User: The target is the KH type-2 domain of GTPase Era from Fusobacterium nucleatum subsp. nucleatum: TRDEIPHSVAIEIINVERKEGKKDKFDINIYVERDSQKGIIIGKDGKMLKEIGVEARKEIEELLGEKIYLGLWVKVKD

The starting antibody Fv, numbered sequentially along each chain, is: VH: EVKLVESGGGLVKPGGSLKLSCAASGFTFSDHFMSWVRQSPEKRLEWVAEVSTDGKEKYYPDTVTGRFTISRDNAKNILYLEMSSLRSEDTAMYYCTRVSGLDGSVGLFSYWGQGTLVTVSA VL: DILLTQSPASLSASVGETVTITCRASENIRDRLAWYQQKQGKSPQLLVYNANKLAEGVPSRFSGSGSDTQFSLKINTLQPEDFGTYYCQHDYPFTATFGGGTKLEIK

This is the structural model for those sequences.
């Protein structure tokens, strides 16, 4: 997992599913420290989280050379 | 109020082309991902294109990749779908949709237009 | 491809009855399942998101449940305006897929 995230945000890959002839599926948690930060990461009508997902998927697809499924969840770190 | 109005549908022969338009009002168009979803005569729904807020990232399922191009004009608040190499299975009602986020979900289709009909027939 | 299979394909029921329709995913999609209602001659409308959360303005007689691969939509005390077709949709942002639909008709 990536251990360096700017400011109070952390990322964890929960699950990676790989099947021959199928897109890999990545499930990722984005952790914030407080509930108020959750709204900031999601953004107005989900815009910020959607943009984060676009960038993450783009980077993963460039690294792997293939298309993937990407799921994101924003959670408060306890 | 959010309003999405599609136009440009019609009757086209296989191999032909059409360009659909969707006029958007009642929201800040440039703040939202936009999509096209179609509904076949058998009433099956299929997502067929999505475009990012600035228009630079475009996404398609395999069924239309290479044949359909989504684009947007943020100055005019218009979403487009250019369709080429049309096939009979592309016959459908085409809906303009605004992609919305609710409580961490970011792939919801919460606002739909009334649709524009595309018929592909010999 | 993550496929969604709805059942039943059609259902007849009377006003006042309670009905349940189901959606099965071919792979684990966690809670990323939405339900849409389409009335005759209209475009679809969002009813439920995140498996069990009601969209704004949706009556409380609707409820969603399930997770991972099995999901249900329950409509308590059917009203005349509830007849139409219901679709499930998984919410992976760039690969959305809909179920085949369940048509709910008046008995």
């Amino acid at each position: 997992t990536r251990d360096e995230i700017p400011h109070s945000v952390a990322i964890e890959i929960i699950n990676v599913e790989r099947k021959e002839g199928k897109k890999d599926k990545f499930d990722i948690n984005i952790y914030v420290e407080r509930d108020s930060q959750k709204g900031i990461i999601i953004g107005k009508d989900g815009k910020m989280l959607k943009e984060i997902g676009v960038e993450a998927r783009k980077e993963i697809e460039e690294l792997l050379g293939e298309k993937i499924y990407l799921g994101l969840w924003v959670k408060v770190k306890d | 109020e959010v309003k999405l109005v599609e136009s440009g549908g019609g009757l086209v022969k296989p191999g032909g082309s059409l360009k659909l338009s969707c006029a958007a009002s009642g929201f800040t168009f440039s703040d939202h991902f936009m999509s096209w979803v179609r509904q076949s005569p058998e009433k099956r729904l299929e997502w067929v294109a999505e475009v990012s807020t600035d228009g630079k990232e475009k996404y398609y399922p395999d069924t239309v990749t290479g044949r359909f191009t989504i684009s947007r004009d943020n100055a005019k608040n218009i979403l487009y779908l250019e369709m080429s190499s049309l096939r009979s299975e592309d016959t459908a009602m085409y809906y303009c949709t605004r992609v919305s986020g609710l409580d961490g979900s970011v792939g919801l289709f919460s606002y739909w237009g009334q649709g524009t009909l595309v018929t592909v027939s010999a | 491809d993550i496929l969604l299979t709805q059942s039943p394909a059609s259902l007849s029921a009377s006003v006042g009855e309670t009905v349940t329709i189901t959606c099965r995913a071919s792979e684990n999609i966690r809670d990323r399942l939405a339900w849409y209602q389409q009335k005759q001659g209209k475009s679809p409308q969002l009813l439920v998101y995140n498996a069990n959360k009601l969209a704004e303005g949706v009556p409380s007689r609707f409820s969603g449940s399930g997770s991972d691969t099995q999901f249900s939509l329950k409509i308590n005390t059917l009203q005349p305006e509830d007849f139409g077709t219901y679709y499930c949709q998984h919410d992976y942002p760039f690969t959305a897929t809909f179920g085949g639909g369940t048509k709910l008709e008046i008995k």

Model: All structures and binding effects here are predictions; none come from measurements.

User: Will glutamine in place of VH Glu57, with tryptophan in place of both VL Glu27 and VL Asp31, let the binder engage the target more strongly?

Model: No, far less strongly, by the prediction. The variant has no reliable pose, so its contacts are unknown. It gives up VH Glu57's salt bridge to target Lys58 and VL Asp31's hydrogen bond to target Trp73, while removing VL Glu27 from beside the similarly charged target Glu17. No single mutation can be blamed, and the starting design remains the reference.

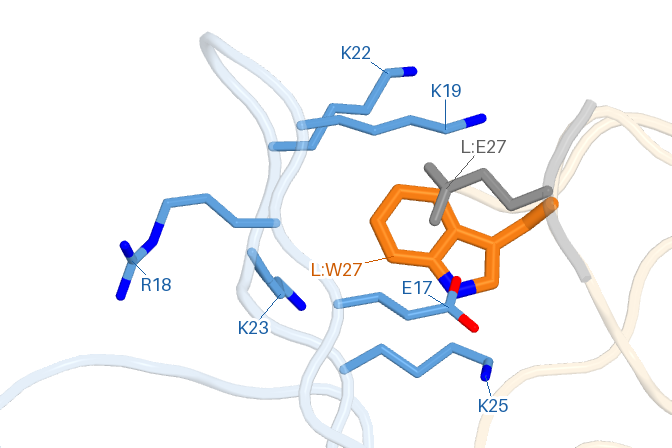
Tryptophan in place of VL Glu27 near target Glu17, Lys22 and Lys25, with the old side chain gray, the new one orange and the target's residues blue. Throughout, dashed lines are the polar contacts of just the one model drawn; the discussion ignores those that don't recur across predictions.

User: Does aspartate in place of VH Gly104 compromise recognition of the target?

Model: No, predicted recognition improves. This CDR-H3 glycine only grazes target Ile42, Leu49 and Leu72. Aspartate rests against Ile42, Trp73 and Val74 and hydrogen-bonds to the Val74 backbone. It probably fills unused space while anchoring the loop to a target strand. VL Asp1 loses a backbone hydrogen bond to target Tyr69, but the variant becomes the reference.

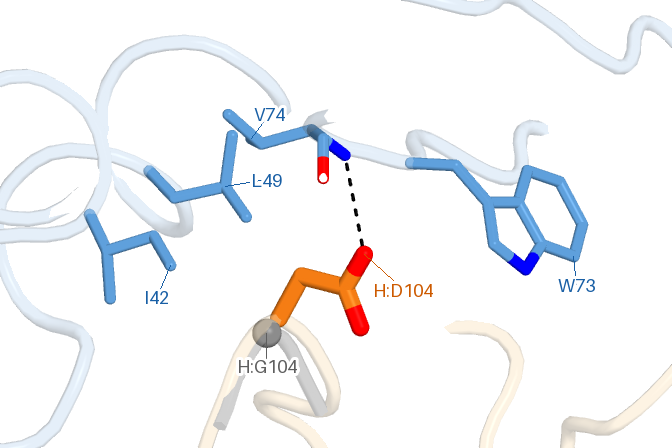
Aspartate in place of VH Gly104, with target Ile42, Leu49, Trp73 and Val74.

User: Is it true that arginine in place of VH Gly107 would leave binding unaffected?

Model: No, binding is predicted to drop. This CDR-H3 glycine just brushes target Lys50, and arginine puts a positive charge beside that lysine. Repulsion or crowding may explain why CDR-H1 also shifts: VH His32 loses its packing against target Asp45, and VH Phe33 trades target Val54 for Lys47. Glycine stays.

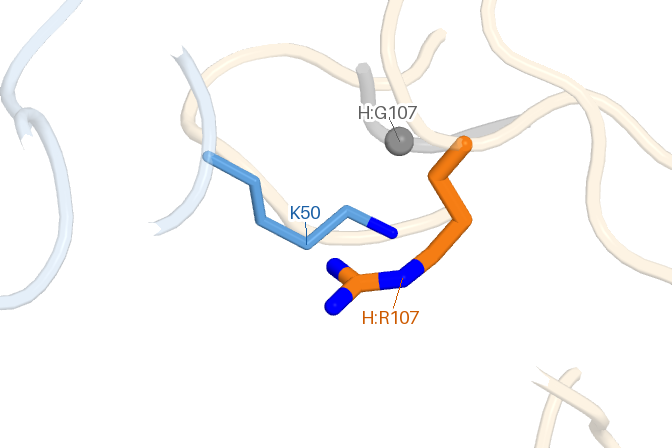
Arginine in place of VH Gly107, beside target Lys50.

User: Would isoleucine in place of VH Leu108 hurt the binder's grip?

Model: No, modelled binding holds about steady. Neither side chain makes a lasting target contact from this CDR-H3 position. VH Arg98's salt bridge and one VH Gly101 hydrogen bond, both to target Asp45, disappear at little apparent cost. The reference is unchanged.

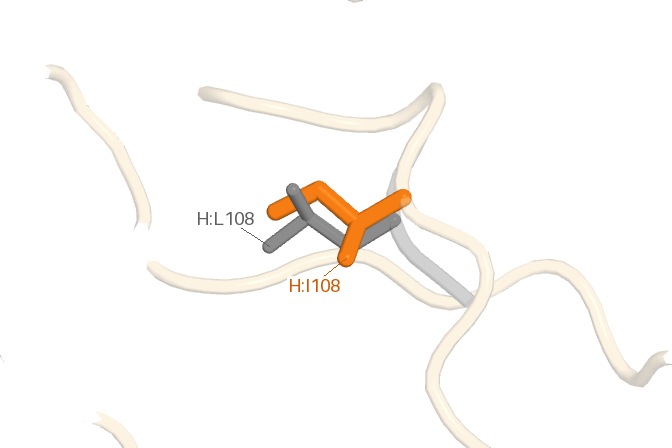
Isoleucine in place of VH Leu108, with no target residue near enough to draw.

User: Will arginine in place of VH Phe33 strengthen engagement?

Model: No, the predicted strength is about the same. The CDR-H1 phenylalanine lies against target Lys50 and Val54. Arginine instead hydrogen-bonds to the backbone of target Asp45, though its charge sits close to Lys50. Elsewhere, VH Glu57 loses its salt bridge to target Lys58 and VL Glu27 gains one to target Lys22. Gains and losses seem to cancel, and phenylalanine stays.

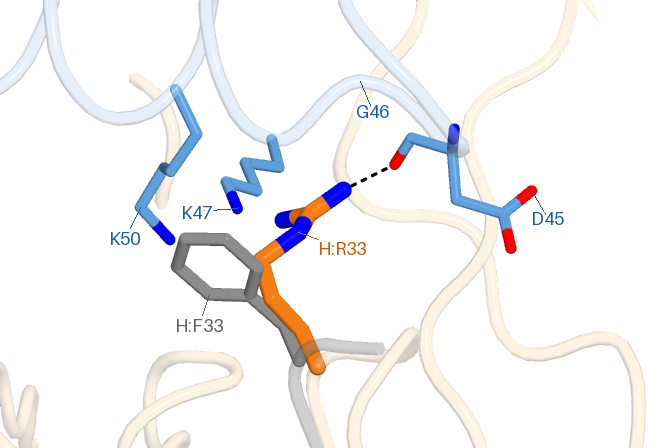
Arginine in place of VH Phe33 near target Asp45 and Lys50, with the old binder laid onto the new pose.

User: Does tyrosine in place of VL Phe94 compromise recognition?

Model: No, computed recognition is essentially unaffected. In CDR-L3, phenylalanine meets Lys50, Val54 and Arg57 on a target helix. Tyrosine keeps Val54 and Arg57 but loses Lys50, and its hydroxyl finds no evident partner. The mutation is not kept.

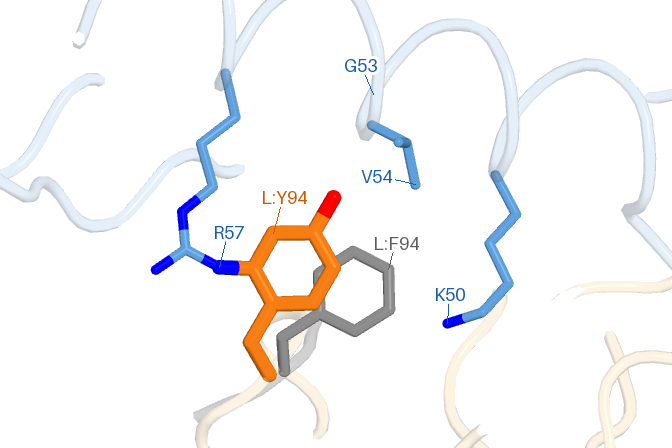
Tyrosine in place of VL Phe94, with target Lys50, Gly53, Val54 and Arg57.

User: Is it true that glutamate in place of VH Asp31 would leave binding unaffected?

Model: Yes, the prediction barely moves. The CDR-H1 aspartate forms a salt bridge with target Lys47, while the longer glutamate pairs with target Lys44. Either lysine appears to serve, so aspartate remains.

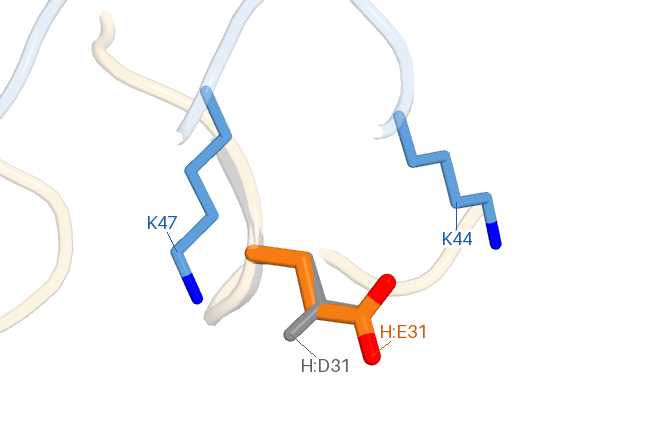
Glutamate in place of VH Asp31, with target Lys44 and Lys47.

User: Would arginine in place of VL Glu27 hurt the grip?

Model: No, it is predicted to improve it. The CDR-L1 glutamate sits near target Glu17, acid against acid. Arginine turns that into a salt bridge, hydrogen-bonds to the backbones of target Glu17 and Lys23, and lies along Lys25. Its charge and several hydrogen-bond donors plausibly both help, outweighing VL Tyr92's lost contact with target Tyr69. This is the new reference.

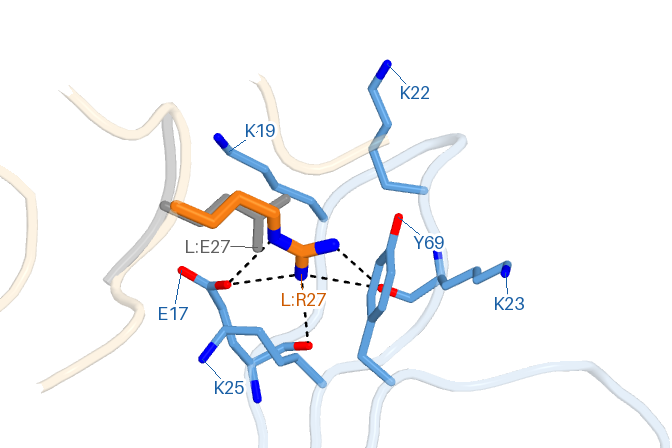
Arginine in place of VL Glu27, with target Glu17, Lys23 and Lys25 among its neighbors.

User: Will asparagine in place of VL Arg30 let the binder engage more strongly?

Model: No, about as strongly in the model. The CDR-L1 arginine forms a salt bridge with target Asp27 and leans on Trp73. Asparagine keeps the Trp73 contact and hydrogen-bonds to Asp27, suggesting that a neutral polar group is enough here. Arginine stays.

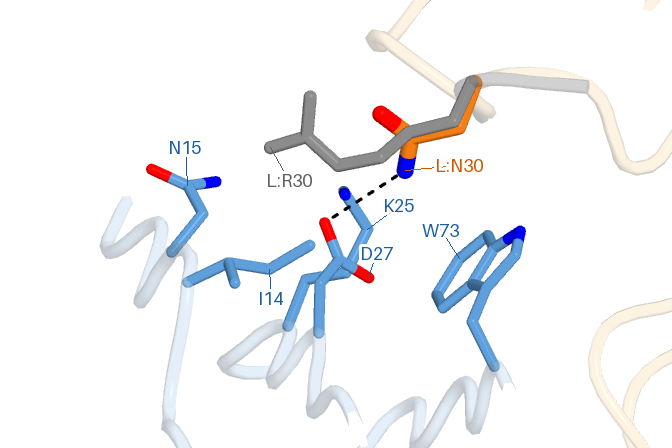
Asparagine in place of VL Arg30, with target Asp27 and Trp73.

User: Do serine in place of VH Phe33, lysine in place of VL Arg27 and glycine in place of VL Phe94 together compromise recognition?

Model: Yes, predicted recognition is severely compromised, and no dependable pose emerges. Both rings that cover target Lys50 and Val54 go at once, which may leave that helix poorly supported. Lysine also keeps arginine's charge with less capacity for hydrogen bonding. These effects cannot be separated, and the reference stands.

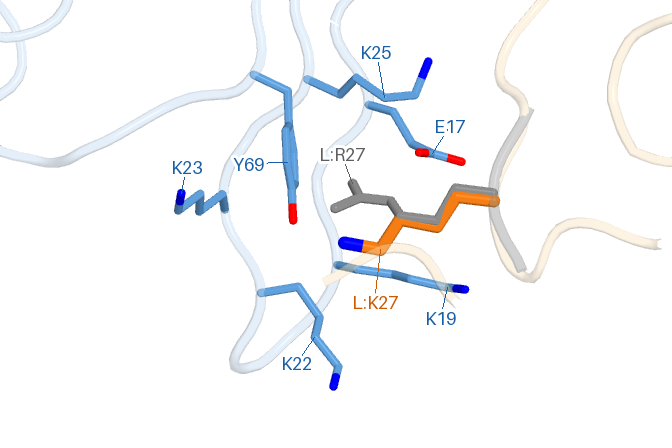
Lysine in place of VL Arg27 near target Glu17, Lys23 and Lys25, with the variant laid onto the earlier design's pose.

User: Is it true that aspartate in place of VH Thr53, serine in place of VH Gly107 and arginine in place of VL Ile29 would leave binding unaffected?

Model: No, computed binding drops. The original residues all make only marginal contact. VH Asp53, in CDR-H2, gains a salt bridge to target Lys47, and VH Ser107 a hydrogen bond to target Lys50, while VL Arg29 still only skims target Trp73. However, VH Val99 loses contact with Lys50, and VL Arg30 leaves target Asp27 and ends up near the positive target Lys75. That rearrangement may outweigh the new bonds, but its cause is unclear. None of the mutations is kept.

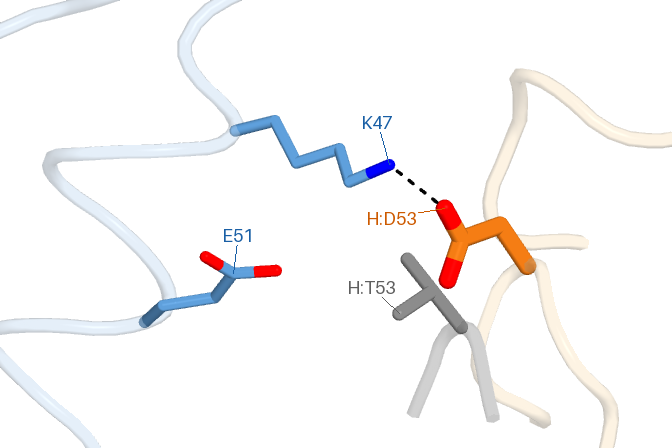
Aspartate in place of VH Thr53, with target Lys47 and Glu51.

User: Would valine in place of VL Pro93 hurt the grip?

Model: No, binding is expected to hold steady. The CDR-L3 proline scarcely reaches target Arg57 and Leu70. Valine, which has the backbone NH that proline lacks, hydrogen-bonds through its backbone to both. The contacts don't explain why this brings no clear gain, and the reference keeps proline.

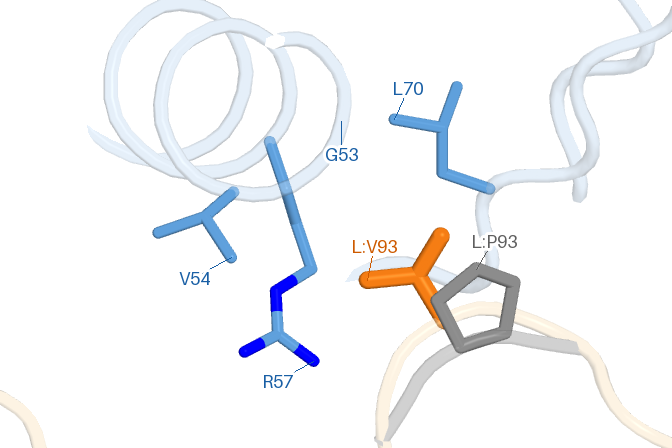
Valine in place of VL Pro93, with target Gly53, Val54, Arg57 and Leu70.

User: Will valine in place of both VL Pro93 and VL Phe94, with glutamate in place of VL Thr95, strengthen engagement?

Model: Yes, the binder is predicted to engage more strongly. VL Val93 makes the same backbone bonds and now also nestles against target Gly53, Val54 and Leu70. VL Val94 gives up the ring's packing but hydrogen-bonds through its backbone to target Arg57. VL Glu95 keeps threonine's contact with target Tyr69 and adds salt bridges to target Lys23 and Arg57.

CDR-H3 loses some contacts, including VH Asp104's with target Ile42. Since Val93 alone changes little, the gain seems to need at least one of the other mutations, perhaps through the smaller Val94 making room or the acid finding basic partners. All three enter the reference.

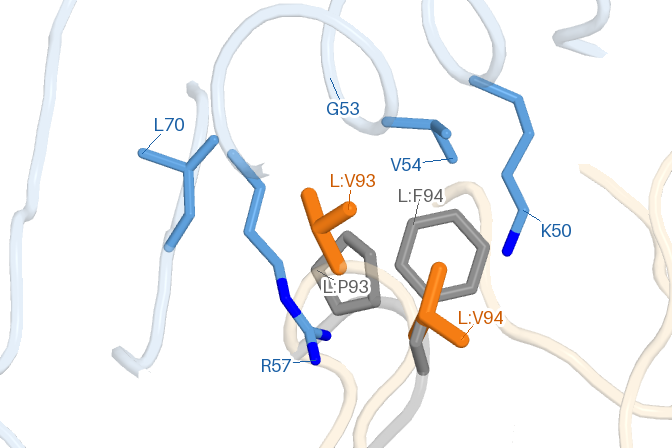
Valine in place of VL Pro93 and VL Phe94, with target Gly53, Val54, Arg57 and Leu70.

User: Does glutamate in place of VH Asp103 compromise recognition?

Model: No, modelled recognition is about the same. The CDR-H3 aspartate forms a salt bridge with target Lys38, whereas glutamate merely brushes target Ile42. That bridge apparently contributes little, and aspartate stays.

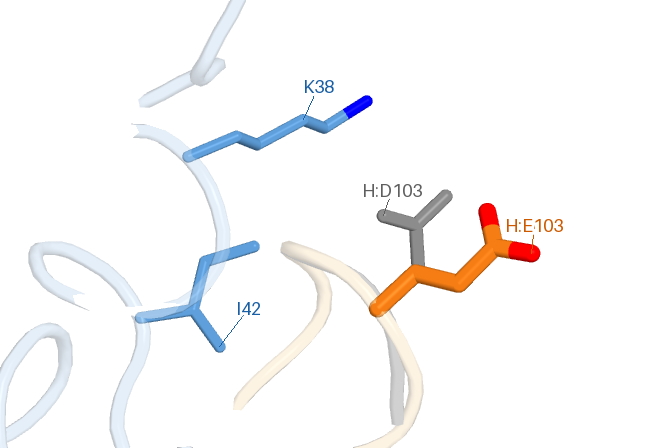
Glutamate in place of VH Asp103, with target Lys38 and Ile42.

User: Is it true that glutamine in place of VH Phe33, with leucine in place of both VL Arg27 and VL Asp31, would leave binding unaffected?

Model: No, predicted binding falls sharply. VH Gln33 keeps contact with target Lys50 but loses Val54. VL Leu27 touches target Lys19 and Lys25 but cannot replace arginine's salt bridge and hydrogen bonds. VL Leu31 loses the hydrogen bond to target Trp73 and finds no stable contact. Stripping polar partners from CDR-L1 is a plausible cause, though no mutation is isolated. The reference stands.

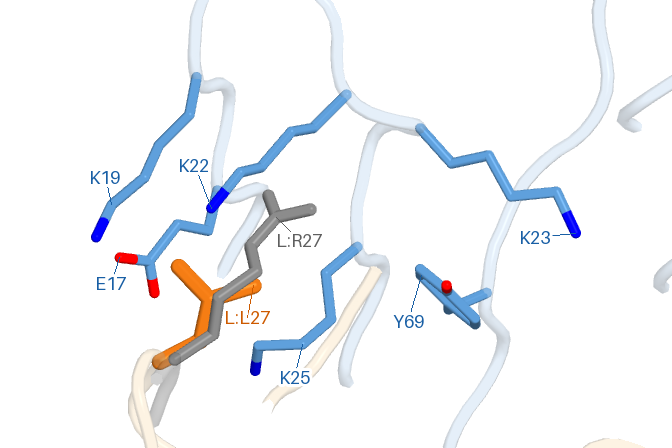
Leucine in place of VL Arg27, with target Glu17, Lys19, Lys23 and Lys25.

User: Would leucine in place of VH Arg98 hurt the grip?

Model: No, predicted binding holds steady. This CDR-H3 arginine pairs with target Asp45 in the starting design, but in the reference it has no persistent target contact, and neither does leucine. Arginine is retained.

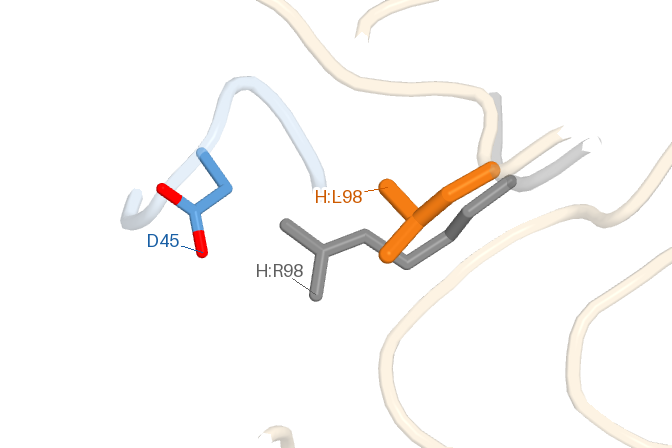
Leucine in place of VH Arg98, with target Asp45.

User: Which design is best overall, and what does this target want from a binder?

Model: The best carries VH Asp104 and VL Arg27, Val93, Val94 and Glu95. It has a confident modelled interface and is predicted to bind far better than the start: VH: EVKLVESGGGLVKPGGSLKLSCAASGFTFSDHFMSWVRQSPEKRLEWVAEVSTDGKEKYYPDTVTGRFTISRDNAKNILYLEMSSLRSEDTAMYYCTRVSGLDDSVGLFSYWGQGTLVTVSA VL: DILLTQSPASLSASVGETVTITCRASRNIRDRLAWYQQKQGKSPQLLVYNANKLAEGVPSRFSGSGSDTQFSLKINTLQPEDFGTYYCQHDYVVEATFGGGTKLEIK

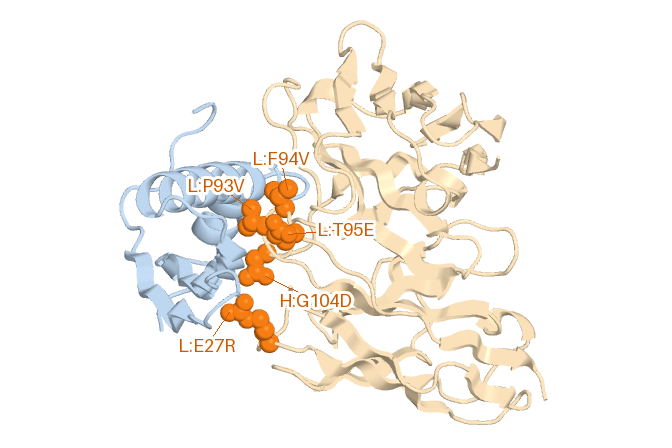
The final complex, with the target pale blue, the binder pale orange and the side chains that differ from the start as orange spheres.

The predictions favor aspartate at VH 104 to reach the backbone of target Val74, and arginine at VL 27 to pair with target Glu17 and the nearby backbone. In CDR-L3 they favor, as a set, valines at 93 and 94 against the target's helix and glutamate at 95 between target Lys23 and Arg57.

Around these, the favored design keeps VH Phe33, VH Val106 and VL Tyr92 for packing, VH acids at 31, 50 and 57 facing target lysines, and VL residues 30 to 32 around target Trp73. VH 31, 33, 98, 103 and 108 and VL 30 each tolerate the substitution tried alone.

The predictions argue against an acid beside target Glu17 and arginine at VH 107 beside target Lys50. With less certainty, since those mutations come in groups, they also discourage removing both rings over Lys50 and Val54 for very small residues, or making VL 27 and 31 hydrophobic.